The target is a bacterial N-acetyltransferase.

Target sequence: MSIRLGSLRPRDRARVAELLVSTAVFSREEIDVALQLFDASVADDDVVGADDAHVPDYEFTGAFDGEQLLGYACAGPTPATEGTFDLYWLAVDAAAQGKGIGTTLVRAVERSLRERGARMLLVETSSRPDYSNTRAFYTRCGYTEAARIKDFYAPADDRIMLNTRLTPERGAATR

Starting minibinder: SEEARRLLPVLYDLHAYAREIVKDFPRPEYQAVFDALDAEFHALTGDPAQADDAEKVRKLARKVLDLSVAIVRRVQ

Predicted complex (target, then binder):
Amino acid sequence: MSIRLGSLRPRDRARVAELLVSTAVFSREEIDVALQLFDASVADDDVVGADDAHVPDYEFTGAFDGEQLLGYACAGPTPATEGTFDLYWLAVDAAAQGKGIGTTLVRAVERSLRERGARMLLVETSSRPDYSNTRAFYTRCGYTEAARIKDFYAPADDRIMLNTRLTPERGAATR
Amino acid sequence: SEEARRLLPVLYDLHAYAREIVKDFPRPEYQAVFDALDAEFHALTGDPAQADDAEKVRKLARKVLDLSVAIVRRVQ
């Protein structure tokens, strides 16, 4: 399997929907909003006339085997911040999981955001047991817990903010 | 403009969806943001000049979409 990274195209919409469904971990609402974000960011009619103006806020990165989309990531600015971004979606087709595609996508997003001058990338997740694989994945990618709000979603369901810094901290840790 | 006419239905759909999501996940902070966006939505759609301004329509659509993303997103 030879993985090529690239931008998503309007014609990838149906495949993105298939990817999100195939994982069986996203709610209907999460899939709906992921597709709304895709449609607002990768719109067919606007891409020809607005490529350079369209891209700055949200980025979609795809992992392809030939023409087949196997996974994607979506990142964008964290509201009310300077240089902080969220990784909004990361999804790999269930049939293609376990092959390093998720890590490849995360590193591509980090590289792209560094080139844009981003300082930090956040991953918001849950303390629920069914998110343990997600938390473990990001820990292996070098993300660490930066904040936690206990019982935010429900009793015993905390809001966890994982992060990684994309630029060195100012004034930190030197001699 | 033709771009504004294409985007306006998108804004309507996003606004309607955000209203339902705020009801389904009720928190004061989500409701407060939605109420402000709802006021912007009615001001924009009630003024033909604003509704024909593609940049204003696009910016509001992105704000409404950002609210829905913030409410539903937990990375898997």

Every structure and binding outcome here comes from computation, not from measurement.

What's the binding outcome of Y17L+V69I+V75A? In the starting binder, Y17 hydrogen-bonds to target D32, V69 rests on target V33 and Y88, and the backbone of V75, in the tail, bonds to target E124 and T125. The prediction is a reduction, so the start remains the working design. L17 keeps touching target D32 but cannot hydrogen-bond to it, I69 meets target L37, Y58 and Y88, and A75 loses its backbone bonds. Those lost bonds may explain the drop, though no single substitution can be blamed.

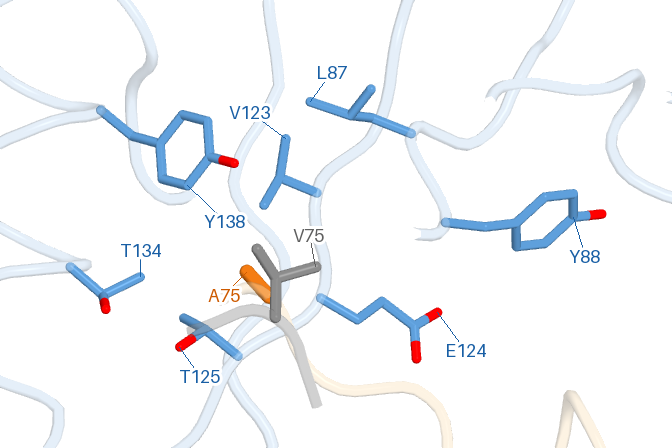
V75A near target V123, E124 and T125, with the old side chain gray, the new one orange and target residues blue. These views use one predicted model apiece and draw its polar contacts as dashes; the text goes by what most predictions agree on, which may be fewer bonds.

Verdict on D24K? The binder's D24, on helix 1, puts a negative charge beside the target's equally negative E29. Beneficial, by prediction, and this becomes the working design. K24 lies against target E29 and forms a salt bridge with it. Turning repulsion into attraction probably outweighs the cost of sitting near the target's positive R28.

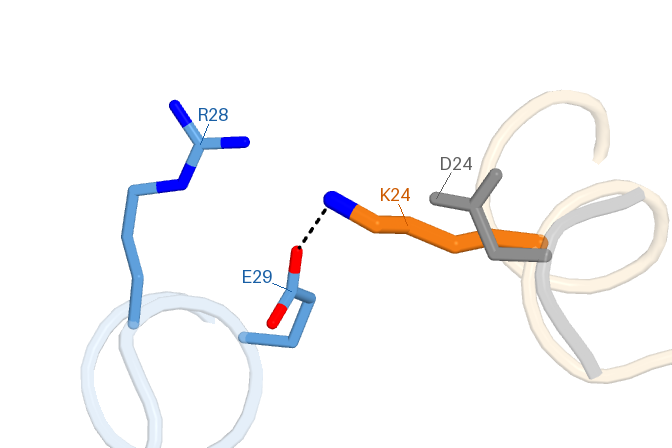
D24K beside target R28 and E29.

Does I21L+A61L+V75G hold onto the target as well as before? The outgoing residues make only glancing contact: I21 with target E29, A61 on helix 4 with target V47, and V75 with target E124 and Y131. Yes, it is predicted to hold even better, and all three substitutions carry forward. L21 settles against target E29, while L61 and G75 only graze the surface. A closer fit at 21 or a more flexible tail could help, but their effects cannot be separated.

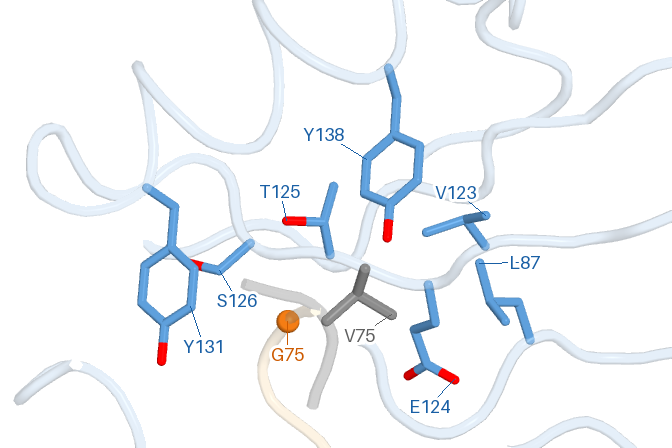
V75G near target E124, T125 and Y131.

Would swapping the working design for the D66K variant improve binding? The binder's D66, on helix 4, hydrogen-bonds to target Y58 and touches target P79. No, it is a predicted setback. K66 gains salt bridges to target D86 and E124 but gives up that hydrogen bond, and the binder's R62 loses its hold on target Y58 and P77. The new charge pairs apparently fail to repay the disruption.

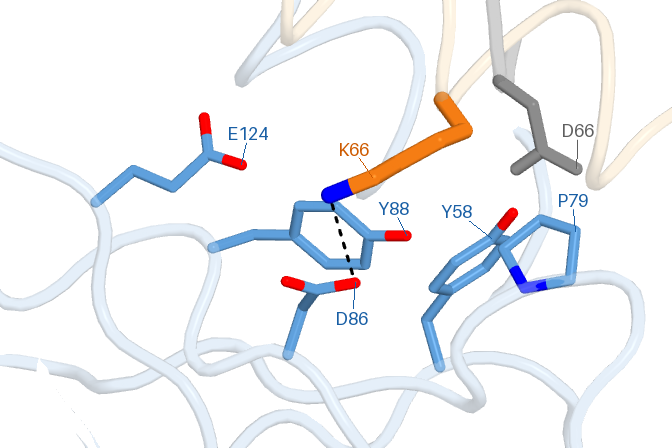
D66K among target Y58, P79, D86 and E124.

What does H15Y+Y17L+R27N do to binding? The binder's H15 has no stable partner on the target, Y17 bonds to target D32, and loop residue R27 lies against target F152 and bonds to its backbone. Modelled binding falls. Y15 finds no partner either, L17 loses the hydrogen bond, and N27 keeps its bond but not the packing. The losses at 17 and 27 are both plausible causes.

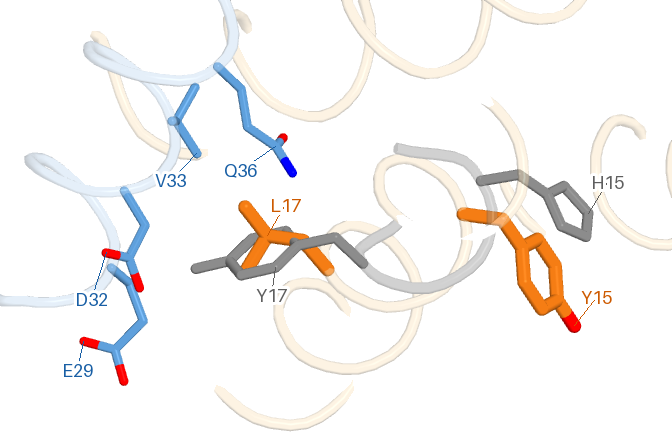
Y17L and H15Y, with target D32, V33 and Q36.

And the verdict on R6M+D66A+Q76F? Here the binder's R6 skims target D44, D66 bonds to target Y58, and the terminal Q76 touches target W89 and pairs backbones with target E124. Detrimental, in the prediction. M6 has no lasting contact, A66 loses its bond, and F76 moves to target F26 and Y138. The binder's R62 again lets go of target Y58 and P77, hinting that D66 helps position it, although the other substitutions may also contribute.

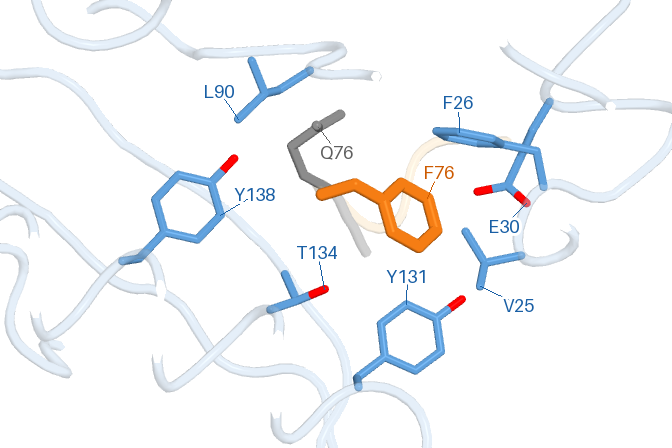
Q76F near target F26, L90 and Y138.

Does the R73K variant grip the target as well as the working design? The binder's R73, on helix 4, forms a salt bridge with target D86 and leans on target Y88 and W89. Yes, about as well by computation, and the working design keeps R73. K73 pairs with target D86 and E124 and still touches target Y88, so another long, positive side chain seems adequate in this pose.

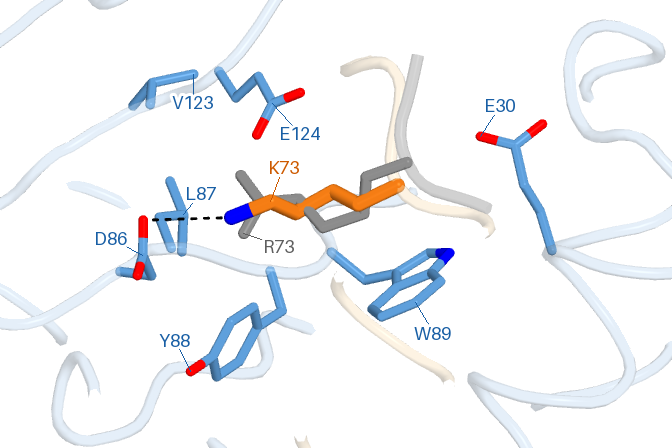
R73K among target D86, Y88, W89 and E124.

Would adopting R74H give a better binder? Near the end of helix 4, R74 touches target Y153 and bonds through its backbone to target E30. Yes, the model shows an improvement, and H74 joins the working design. The histidine sits against target E124 and hydrogen-bonds to target R159, a positive neighbor likely to suit a mostly neutral ring better than an arginine. The whole binder also shifts, bringing its R58 and L61 onto target V47 and its R62 to the backbone of target V48, so the gain may be spread along the helix.

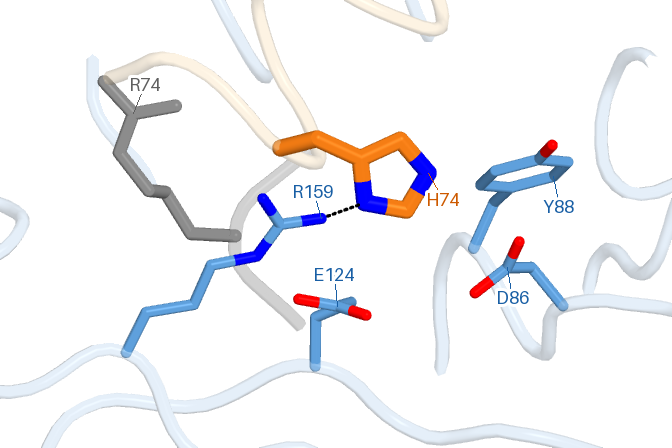
R74H near target E124 and R159, with the old binder overlaid on the new pose.

What's the outcome of D38E? The binder's D38 sits on helix 2, without any consistent target contact. There is no meaningful shift in predicted binding, so D38 stays. E38 is just as uninvolved, which probably explains why lengthening the side chain while keeping its charge matters so little.

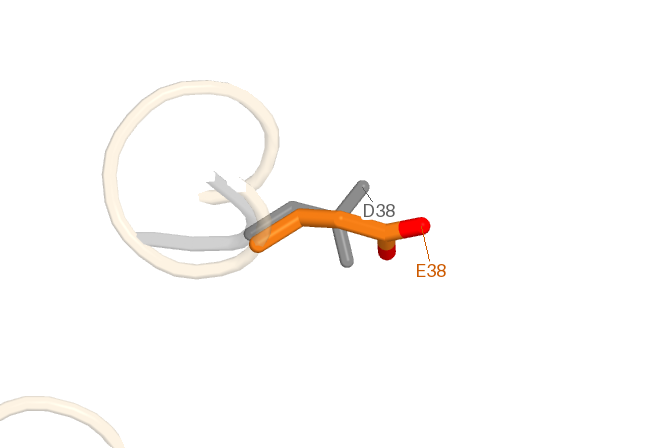
D38E, with no target residue close enough to draw.

Verdict on R73P? In the current pose, the binder's R73 forms a salt bridge with target E30, bonds to the backbone of target Y88, and rests on target Y88 and W89. Strongly detrimental, according to the model. P73 merely touches target E30 and Y153, the binder moves, and its H74 loses the bond to target R159. Proline removes both charge and reach, and may also distort the end of the helix.

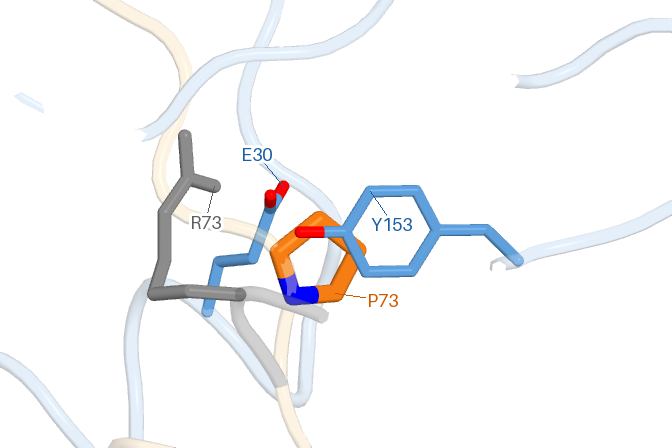
R73P near target E30 and Y153, with the old binder overlaid on the new pose.

Does R6S+R73S+H74K hold on as well as before? The binder's R6 now pairs with target D44 and D46, R73 engages target E30, Y88 and W89, and H74 bonds to target R159. No, it is predicted to hold far less well. S6 loses the salt bridges, S73 makes only faint contact, and K74 lies against target Y153 in an altered pose. Short, neutral serines probably cannot replace arginines facing acidic residues, but the loss of H74 may matter too.

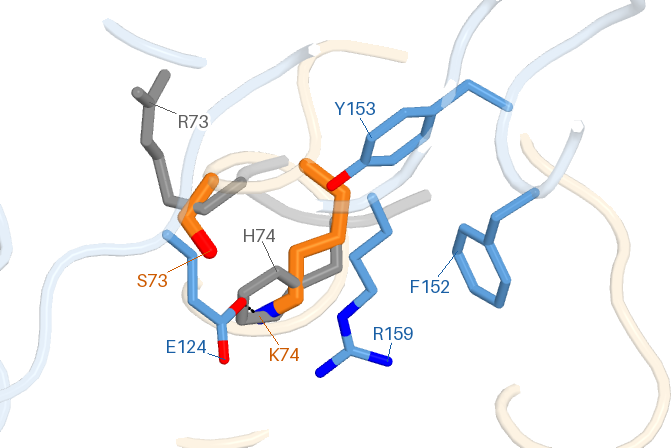
H74K and R73S near target E124, Y153 and R159, with the old binder overlaid on the new pose.

Would switching to L21R+R58G+S68L improve binding? The binder's L21 touches target E29, while on helix 4, R58 meets target V47 and S68 meets target V33. No, this is a large computed setback. The binder can no longer be placed reliably, so there are no new contacts to explain it. Glycine could destabilize the helix, and the bulkier residues at 21 and 68 could crowd the interface.

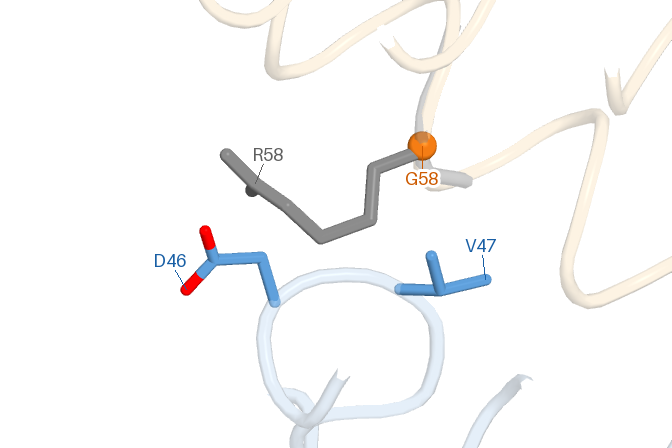
R58G near target D46 and V47, with the variant overlaid on the earlier pose.

What happens to binding with L14H? The binder's L14, on helix 1, rests against target Q36. Predicted binding drops sharply. H14 still touches that glutamine, but the pose changes, taking the binder's R27 off target F152 and its R58 and L61 off target V47. A flat, polar ring may fit this spot less well than leucine, unsettling contacts farther away.

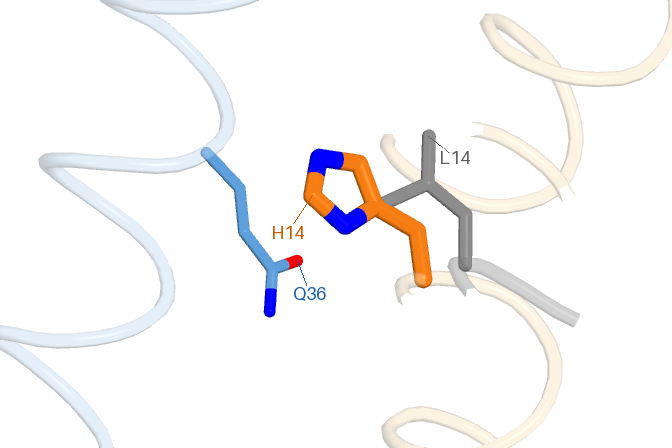
L14H beside target Q36.

What's the verdict on Y17L alone? The binder's Y17 lies along target D32 and Q36, hydrogen-bonding to the aspartate. Highly detrimental, by prediction. L17 touches target D32, V33 and Q36 but has no hydroxyl to offer, and the bonds from binder R62 to target V48 and binder H74 to target R159 also disappear. Nonpolar contact seems insufficient here, and this substitution may well have hurt the earlier designs that included it.

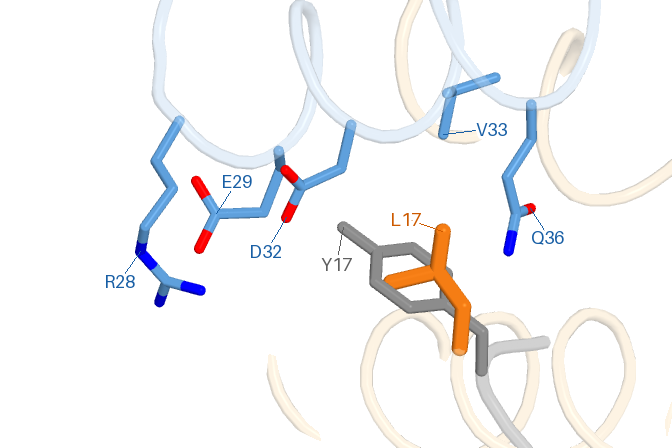
Y17L near target D32, V33 and Q36.

Does V69G keep the same hold on the target? The binder's V69, on helix 4, nestles against target Y58 and Y88. No, its expected hold is far weaker. No trustworthy bound arrangement emerges, leaving the cause uncertain. Glycine removes the nonpolar side chain that covered those rings and makes the helix more flexible, and either could be costly.

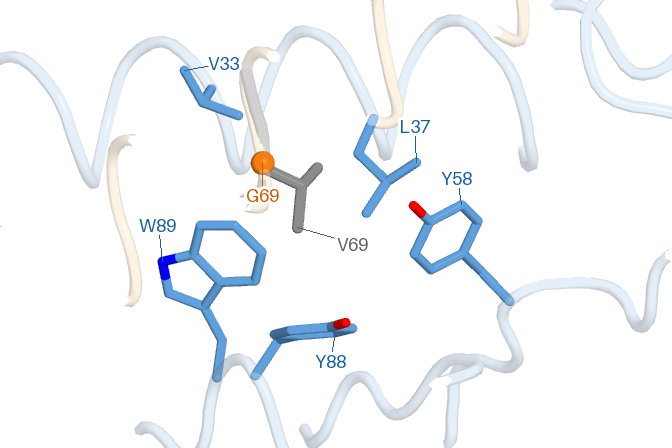
V69G near target V33, Y58 and Y88, with the variant overlaid on the earlier pose.

Would trading the working design for Q76I help? The binder's Q76 now hydrogen-bonds to target S27 and touches target E30. No, the prediction is a major setback. I76 contacts target S27, E29 and E30 without the hydrogen bond, and the binder shifts, losing its packing against target F152 and V47. A greasy side chain is probably a poor match for this polar, acidic patch.

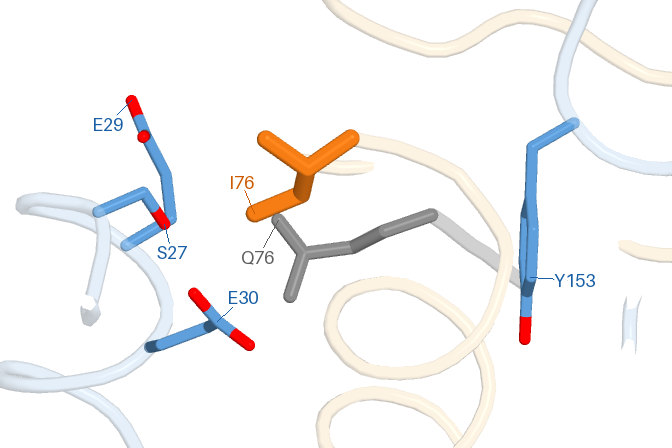
Q76I near target S27, E29 and E30.

The best design overall is I21L+D24K+A61L+R74H+V75G. Its interface is modelled with confidence, and it is predicted to bind far better than the start.

Final sequence: SEEARRLLPVLYDLHAYARELVKKFPRPEYQAVFDALDAEFHALTGDPAQADDAEKVRKLLRKVLDLSVAIVRHGQ

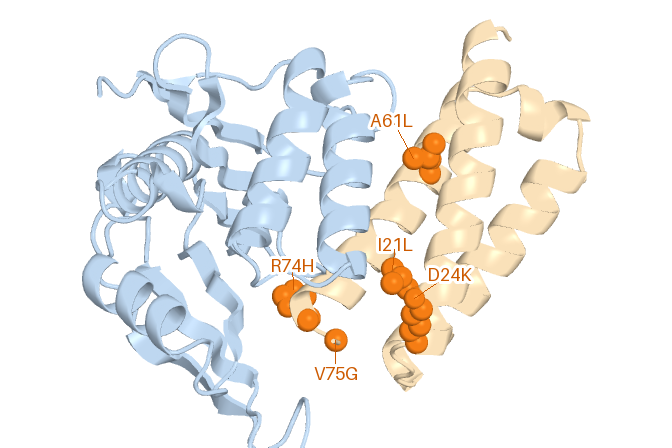
The whole final complex, with the target pale blue, the binder pale orange and side chains that differ from the start as orange spheres.

For this target, the predictions favor a binder that uses helices 1 and 4 to combine positive charge with close packing. On helix 1, that means leucine at 14 against target Q36, tyrosine at 17 bonding to target D32, and lysine at 24 pairing with target E29. On helix 4, they favor valine at 69 against the target's tyrosines, a long, positive residue at 73, and histidine at 74 beside target R159. Aspartate suits binder position 66, near target Y58, and glutamine suits position 76, near target S27. Support for the binder's R6, L21, R27, R58, L61, S68 and G75 is less direct, because those positions change only in combinations.

The predictions argue against glycine at 69 or proline at 73, histidine at 14, and nonpolar replacements for the hydrogen-bonding side chains at 17 and 76. Even on this acidic surface, positive charge needs the proper place: lysine improves predicted binding at binder position 24 but lowers it at 66, where existing hydrogen bonds are lost.